Scientist: The starting design is an antibody Fv against the bacterial ribonuclease VapC, with its heavy chain (HC) and light chain (LC) each numbered sequentially.

Target: MGLMLNTNVFIHSERSKSQIDFSPWEEYGDVYISAVTVSELLVGVHYADNESRRARRSAFVESILSKVPVLDFNTEVARVHAGLFASLSRQGMMIGAHDLIISATALVHNCAVLTENKNEFERVPGLETILFIKT

Starting design: VH: EVKLVESEGGLVQPGSSMKFSCTASGFSLSEFVMAWVRQVPGKGLEWVANINQDGSIKDYLDSLKSRFIISRDNAKNILYLQMSSLKSEDTATYYCARYHKHGTFDYWGQGTTLTVSS VL: DIVMTQSQKFMSTSVGDRVSVTCKASQNVLKFLAWYQQKPGQSPKALIYSANKRFSGVPDRFTGSGSGTDFTLTINNVQSEDLAYFCQQSYGEGDTFGGGTKLEIK

Predicted complex (target, then binder):
């Protein structure tokens, strides 16, 4: 089983300038991120308000990309995403668009999602969510 | 305690109209997606319609959407099913049901029986 | 439409037995699968949601398993009642139910 990291986990690490300790979650095996999470992190690089901040954020994102496999939004993920979209919409339980893509990616790849806010992800049947608590 | 109570059923002729109500207590209807599910004698359960929290989104079994209208009155805590052009195949016990997360129905009414016969 | 098939309409069993009620979906429904129990003359009662999670108050002798297209409700220590069990999918468009499986207690 793998562990998929949500964007907020990385934002916390970047802001605190500390490395993320994954020891508590070693039992979940390998760590992954969704391509959508990469997009969200890179948006933060483009929104930096000075060159020093931009360089620091870019270095942080590129460090993640060199170490953590990225799981793409491919056709298999898209089929799952469409079913989730239709089901959750009908049930009045829709979640954020990027969180739904992350959920579909995690389901296809048999990953749990590590997040600071598990309320929305818990709406997705069969998705294991793990609360990331800041220290 | 959560409770759902359907209005009285009846015997009607083909082509008739009928309206069921479902009175909710123990919870606010406005917080939940609600549904009607019917049980046809000998054929089991069949989803009829659902309606989102504010009534802006309604969905129907395709074969019924031209004849059945689901609605809600959140101020009175009542769910409705308006049925027109009734046919013998509409004979069933009708249940008001509340969606739980993941699309499961966690609370059902006692059921009300509609018989469409000449 | 997603057709839910419960291939056995009736199952003969005895009190204390372990039985497995099966449900097959015509296409992948992930874990959007619920199980219900119904007694004669009563409304359905929810047992399992998300394929394998019990509702509060449901005894642990009821166990759901499976994902995708093949699902099983396992009932340990069958009790002396004539009950029916239905599966339900809620994936994509519309909810559909299996035809039901009735336990016949010898």
């Amino acid at each position: 089983m793998g562990l998929m990291l949500n964007t907020n986990v990385f934002i916390h690490s970047e802001r605190s300038k500390s490395q993320i300790d994954f020891s508590p979650w070693e039992e979940y095996g390998d760590v992954y991120i969704s391509a959508v999470t990469v997009s969200e992190l890179l948006v933060g690089v483009h929104y930096a308000d000075n060159e020093s901040r931009r360089a620091r954020r870019s270095a942080f994102v590129e460090s993640i990309l060199s170490k953590v496999p990225v799981l793409d939004f491919n056709t298999e993920v898209a089929r799952v995403h469409a079913g989730l979209f239709a089901s959750l919409s009908r049930q009045g339980m829709m979640i954020g668009a990027h969180d739904l893509i992350i959920s579909a990616t995690a389901l296809v790849h048999n990953c749990a999602v590590l997040t600071e806010n598990k309320n929305e992800f818990e709406r997705v049947p069969g998705l294991e969510t793990i609360l990331f608590i800041k220290t | 305690e959560v409770k759902l109570v359907e209005s009285e059923g009846g015997l009607v002729q083909p082509g008739s109209s009928m309206k069921f109500s479902c009175t909710a207590s123990g919870f606010s209807l406005s917080e939940f997606v609600m549904a009607w599910v019917r049980q046809v004698p000998g054929k089991g359960l069949e989803w009829v319609a659902n309606i989102n929290q504010d009534g802006s989104i309604k969905d129907y079994l395709d074969s019924l959407k031209s004849r059945f209208i689901i609605s809600r009155d959140n101020a009175k805590n009542i769910l409705y099913l308006q049925m027109s052009s009734l046919k013998s195949e509409d004979t069933a016990t009708y249940y008001c049901a509340r969606y739980h997360k993941h699309g499961t129905f966690d609370y059902w009414g006692q059921g009300t029986t509609l018989t469409v016969s000449s | 439409d997603i057709v839910m098939t419960q291939s056995q309409k009736f199952m003969s069993t005895s009190v204390g037995d372990r039985v497995s009620v099966t449900c097959k979906a015509s296409q992948n429904v992930l874990k959007f699968l619920a199980w219900y129990q119904q007694k004669p003359g009563q409304s359905p009662k929810a047992l399992i949601y998300s394929a394998n999670k019990r509702f509060s108050g449901v005894p642990d002798r009821f166990t759901g398993s499976g994902s995708g297209t093949d699902f099983t409700l396992t009932i340990n220590n069958v009790q002396s009642e004539d009950l029916a069990y239905f599966c339900q999918q809620s994936y994509g468009e519309g909810d559909t139910f299996g035809g039901g499986t009735k336990l016949e207690i010898k």

How does it sit?

Colleague: Structures and binding effects alike are computed here, not measured. The Fv covers a target helix running through Arg90 and Gln91, plus a patch around Pro125. HC Asp59 and LC Asp95 form salt bridges with Arg90, HC Tyr99 hydrogen-bonds to it, and LC Phe32 lies against Leu84, Ser87 and Pro125.

Scientist: Quick check on the first trial, HC H102V: gain, loss or wash?

Colleague: A large predicted loss. His102, in CDR-H3, hydrogen-bonds to the backbone of target Glu122 and rests against Arg123 and Pro125. Valine's side chain cannot make that bond, which may be why no reliable pose emerges.

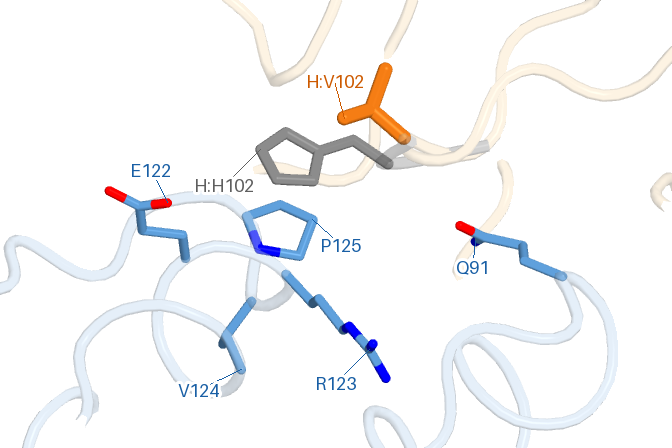
HC H102V near target Glu122, Arg123 and Pro125, with the old side chain gray, the new one orange and target residues blue. Here and below, any dashes link polar atoms that lie close in one sampled model; some don't hold up in repeat predictions, and the text doesn't count them.

Scientist: Suppose we introduce LC L30F. What happens to binding?

Colleague: Predicted binding drops sharply. Leu30, in CDR-L1, touches target Val80. Phenylalanine is also hydrophobic, but perhaps too bulky here; the variant's placement is too uncertain to tell.

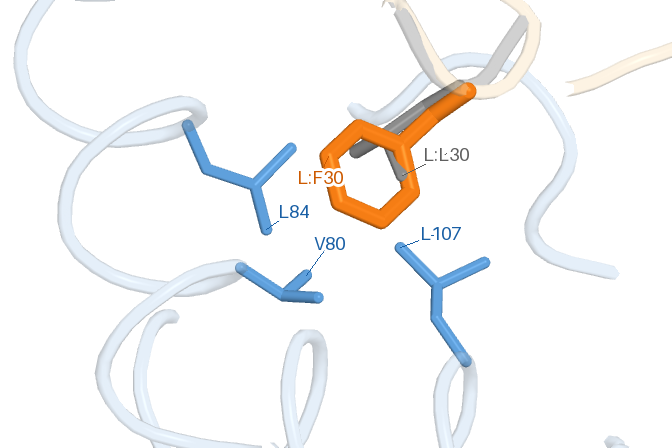
LC L30F, laid onto the earlier pose, near target Val80, Leu84 and Leu107.

Scientist: Is LC E93D bad news for binding?

Colleague: No, it's predicted to be good news, and this becomes the parent sequence. Both acids at this CDR-L3 position only graze target Arg90. The side chain shortens and keeps its charge, but the contacts don't explain the gain.

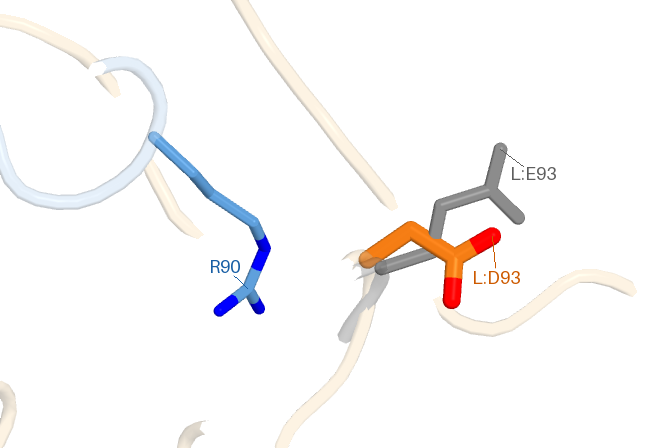
LC E93D beside target Arg90.

Scientist: LC Y91S: gain, loss or wash?

Colleague: A large computed loss. Tyr91, in CDR-L3, lies against Gly83 of the target helix. Glycine leaves room for a ring to approach closely, and serine probably cannot fill that space. The variant has no dependable pose.

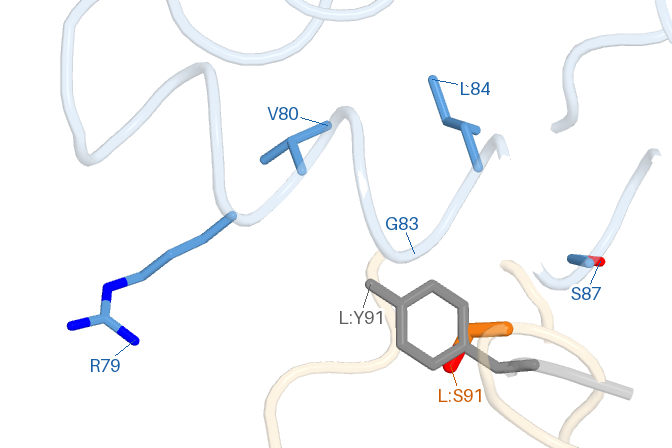
LC Y91S near target Val80, Gly83 and Leu84.

Scientist: What happens with LC D95S?

Colleague: Binding is expected to fall steeply. Asp95, also in CDR-L3, pairs with the positive charge of target Arg90. Neutral serine cannot form that salt bridge, a likely reason the complex no longer settles convincingly.

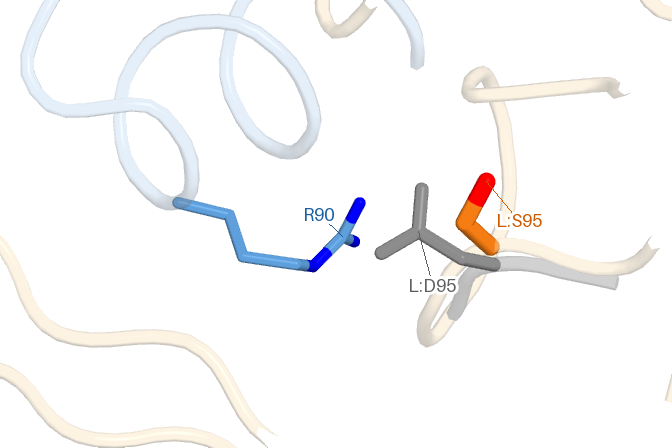
LC D95S beside target Arg90.

Scientist: Is LC S90R bad news?

Colleague: Yes, very bad in the prediction. Ser90, in CDR-L3, hydrogen-bonds to target Gln91 through its backbone. Arginine has the same backbone, but its long side chain may crowd the loop and bring positive charge near target Arg90. Without a trustworthy pose, that remains a guess.

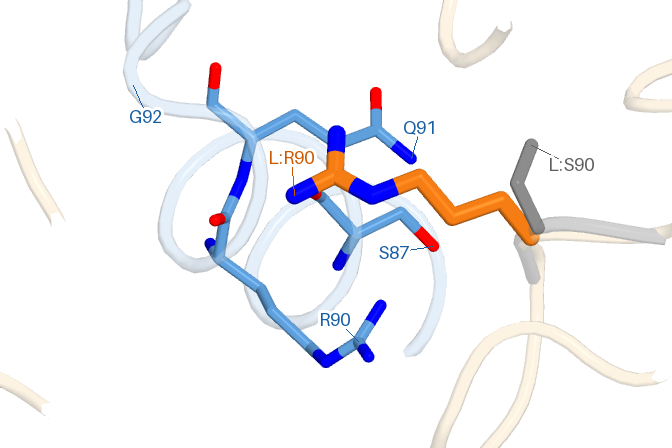
LC S90R, laid onto the earlier pose, near target Ser87, Arg90 and Gln91.

Scientist: And HC H102E: gain, loss or wash?

Colleague: A heavy predicted loss, with no clear placement. An acid might seem to suit target Arg123, but glutamate lacks the histidine ring that lies against Arg123 and Pro125, and it normally cannot donate a hydrogen bond to the Glu122 backbone.

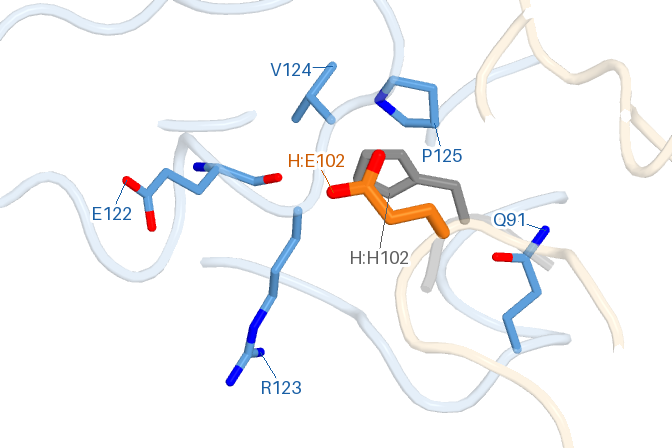
HC H102E near target Glu122, Arg123 and Pro125.

Scientist: Say we introduce LC D95E. What does binding do?

Colleague: It decreases greatly in the model, although glutamate keeps the salt bridge with target Arg90. A backbone hydrogen bond to target Ser87 passes from LC Gly92 to LC Tyr91, suggesting that the longer side chain shifts the loop. Charge alone seems insufficient.

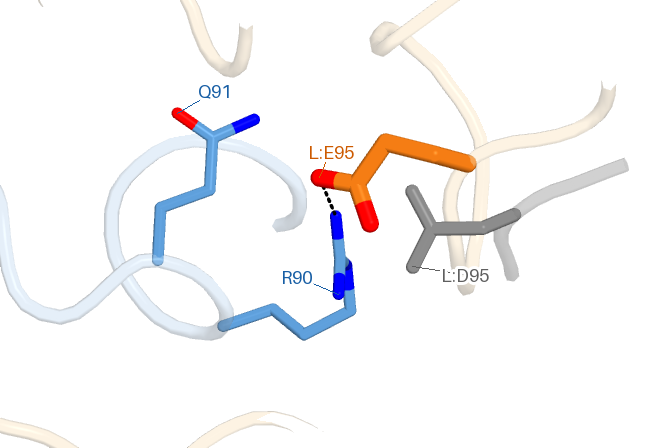
LC D95E near target Arg90 and Gln91.

Scientist: Does LC K31A spell bad news?

Colleague: No, predicted binding improves, and the replacement joins E93D in the parent sequence. Lys31, in CDR-L1, touches target Pro125 and Gly126, while alanine touches only Pro125. A small nonpolar group may suit the proline better than a long, charged one.

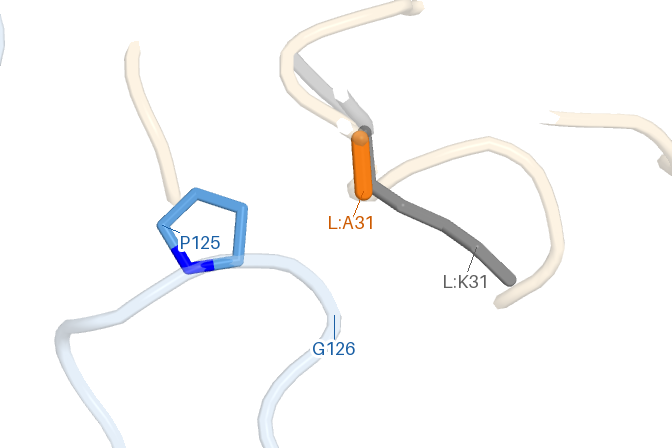
LC K31A beside target Pro125 and Gly126.

Scientist: Gain, loss or wash for LC F32Q?

Colleague: A large predicted loss. Phe32, in CDR-L1, now spans target Leu84, Ser87, Leu88 and Pro125. Glutamine hydrogen-bonds to Ser87 and still meets Pro125, but leaves both leucines. The LC backbone gains bonds to target Arg90, while HC Asp59 loses its salt bridge. The new polar contacts apparently cannot make up for the hydrophobic cover.

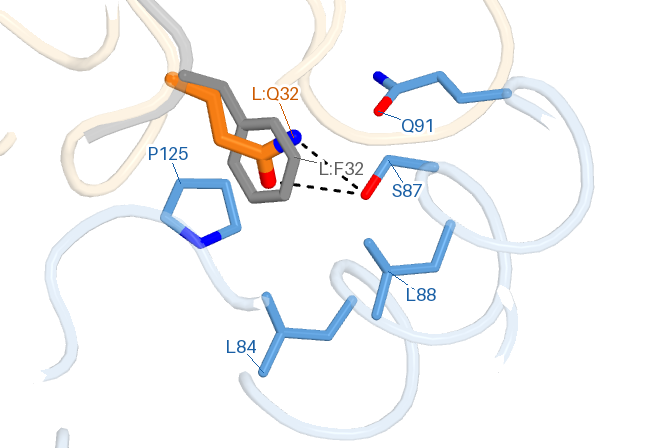
LC F32Q near target Leu84, Ser87, Leu88 and Pro125.

Scientist: What happens if LC D95S goes into the present parent sequence?

Colleague: Computed binding again falls sharply. Serine holds no lasting contact with the target, and Arg90 also loses HC Asp59 and HC Tyr99. New contacts appear at target Met93, Arg123 and Pro125 without rescuing it. Asp95 seems to help hold the whole arrangement around Arg90.

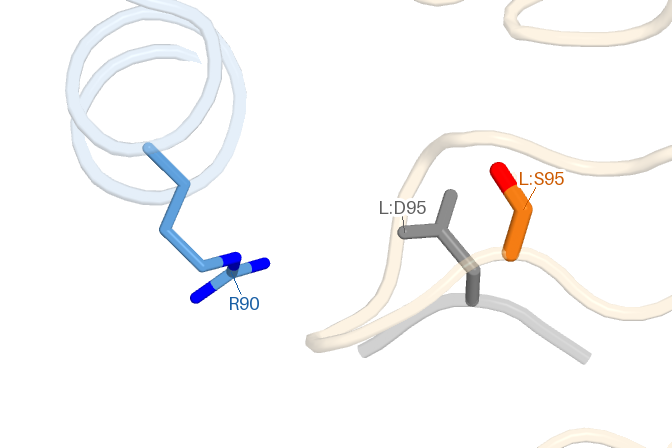
LC D95S with target Arg90.

Scientist: Is LC F32L bad news?

Colleague: Yes, the predicted decline is severe, and no credible pose remains. Leucine is hydrophobic, yet fails as glutamine does. That suggests it takes a broad, flat ring to reach from the target's leucines to Pro125.

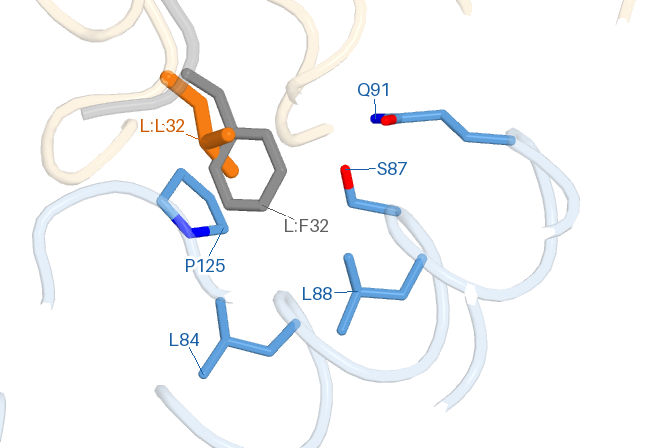
LC F32L near target Leu84, Leu88 and Pro125.

Scientist: LC A31N, then: gain, loss or wash?

Colleague: A large modelled loss. Alanine rests on target Pro125, whereas the asparagine variant cannot be placed reliably. A polar amide may sit poorly against proline. Since the larger lysine is tolerated better, size alone is not the explanation.

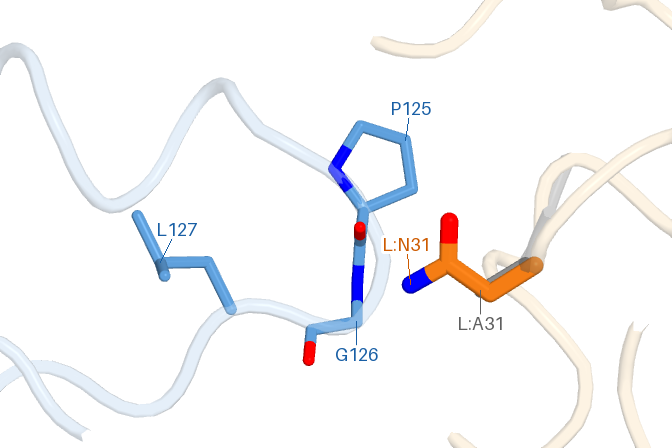
LC A31N, laid onto the earlier pose, near target Pro125 and Gly126.

Scientist: Suppose we introduce HC V33A. What happens?

Colleague: Predicted binding increases, so this is carried into the parent sequence. Alanine, in CDR-H1, keeps valine's contact with target Gln91. HC Asn50 now touches and hydrogen-bonds to target Arg90, and HC Gln53 reaches target Gly92, though HC Asp59 gives up its salt bridge. The smaller side chain may let CDR-H2 move closer.

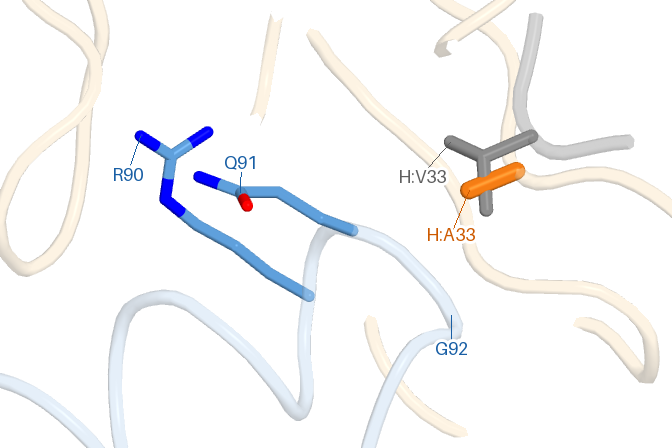
HC V33A near target Arg90, Gln91 and Gly92.

Scientist: Is HC H102L bad news?

Colleague: Yes, a plain predicted loss, though not a drastic one. Leucine still touches target Arg123 but loses Pro125 and the bond to the Glu122 backbone. HC Gly103 also loses its backbone bond to target Gln91, despite gains elsewhere. Across these replacements, histidine's combination of ring and hydrogen bonding looks hard to match.

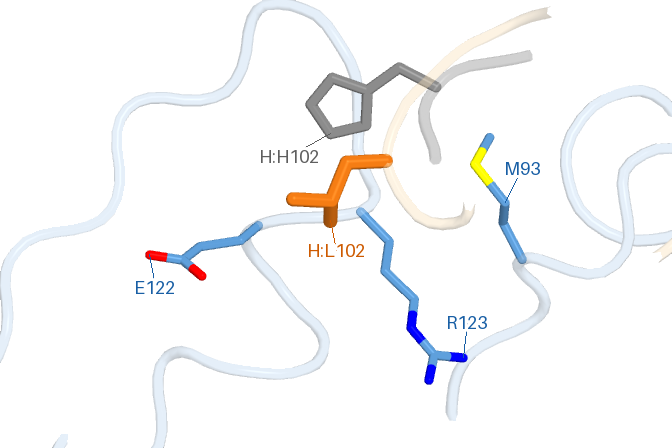
HC H102L near target Met93, Glu122 and Arg123, with the old binder laid onto the new pose.

Scientist: HC N50F: gain, loss or wash?

Colleague: A steep predicted loss. Asn50, in CDR-H2, hydrogen-bonds to target Arg90, which phenylalanine merely brushes. HC Ala33 and HC Gln53 also lose their target contacts, while others form farther away. The ring may push this side of the HC off the target.

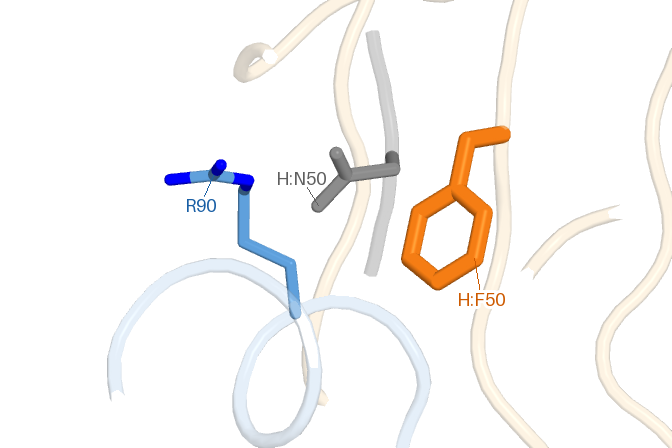
HC N50F beside target Arg90.

Scientist: What does introducing LC S90V do to binding?

Colleague: It is expected to decrease greatly. Serine's backbone now bonds to target Arg90 and Gln91, and valine keeps only the Gln91 bond. HC Asn50 and HC Tyr99 lose their hydrogen bonds to Arg90, and LC Gly92 its bond to target Ser87. As with arginine, a larger side chain may disturb the loop's fit.

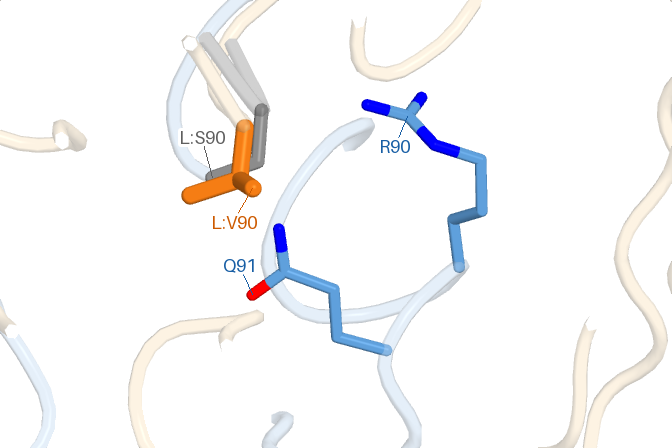
LC S90V near target Arg90 and Gln91.

Scientist: Which design comes out best overall?

Colleague: The one carrying LC E93D, LC K31A and HC V33A. Its predicted binding is far better than the starting design's, and its modelled interface is well defined.

Final design: VH: EVKLVESEGGLVQPGSSMKFSCTASGFSLSEFAMAWVRQVPGKGLEWVANINQDGSIKDYLDSLKSRFIISRDNAKNILYLQMSSLKSEDTATYYCARYHKHGTFDYWGQGTTLTVSS VL: DIVMTQSQKFMSTSVGDRVSVTCKASQNVLAFLAWYQQKPGQSPKALIYSANKRFSGVPDRFTGSGSGTDFTLTINNVQSEDLAYFCQQSYGDGDTFGGGTKLEIK

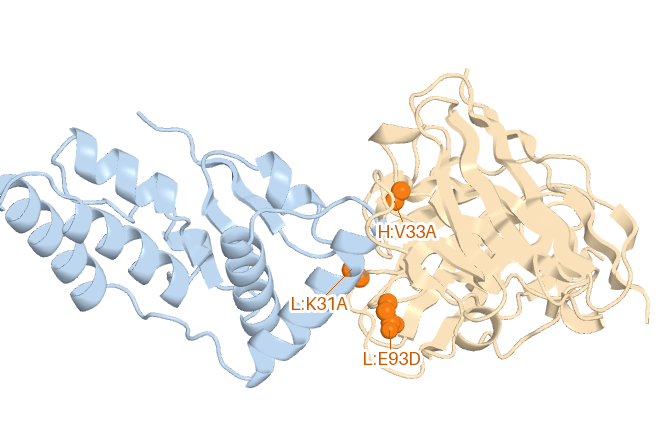
The final complex, with the target pale blue, the binder pale orange and the side chains that differ from the start as orange spheres.

Scientist: So what does this target want from a binder?

Colleague: The predictions favor surrounding target Arg90 with a short acid at LC 95, hydrogen-bonding side chains at HC Asn50 and HC Tyr99, and the CDR-L3 backbone, with a small serine at LC 90. They favor aromatic rings at LC Phe32, over target Leu84, Leu88 and Pro125, and at LC Tyr91, over Gly83. Histidine suits HC 102, beside target Glu122 and Arg123. Alanine does well at HC 33 and LC 31, as does aspartate at LC 93.

They disfavor losing those rings, lengthening or neutralizing LC Asp95, putting asparagine at LC 31, and adding bulk at LC 30, LC 90 or HC 50. Every replacement that improves predicted binding shortens a side chain while leaving those central residues in place.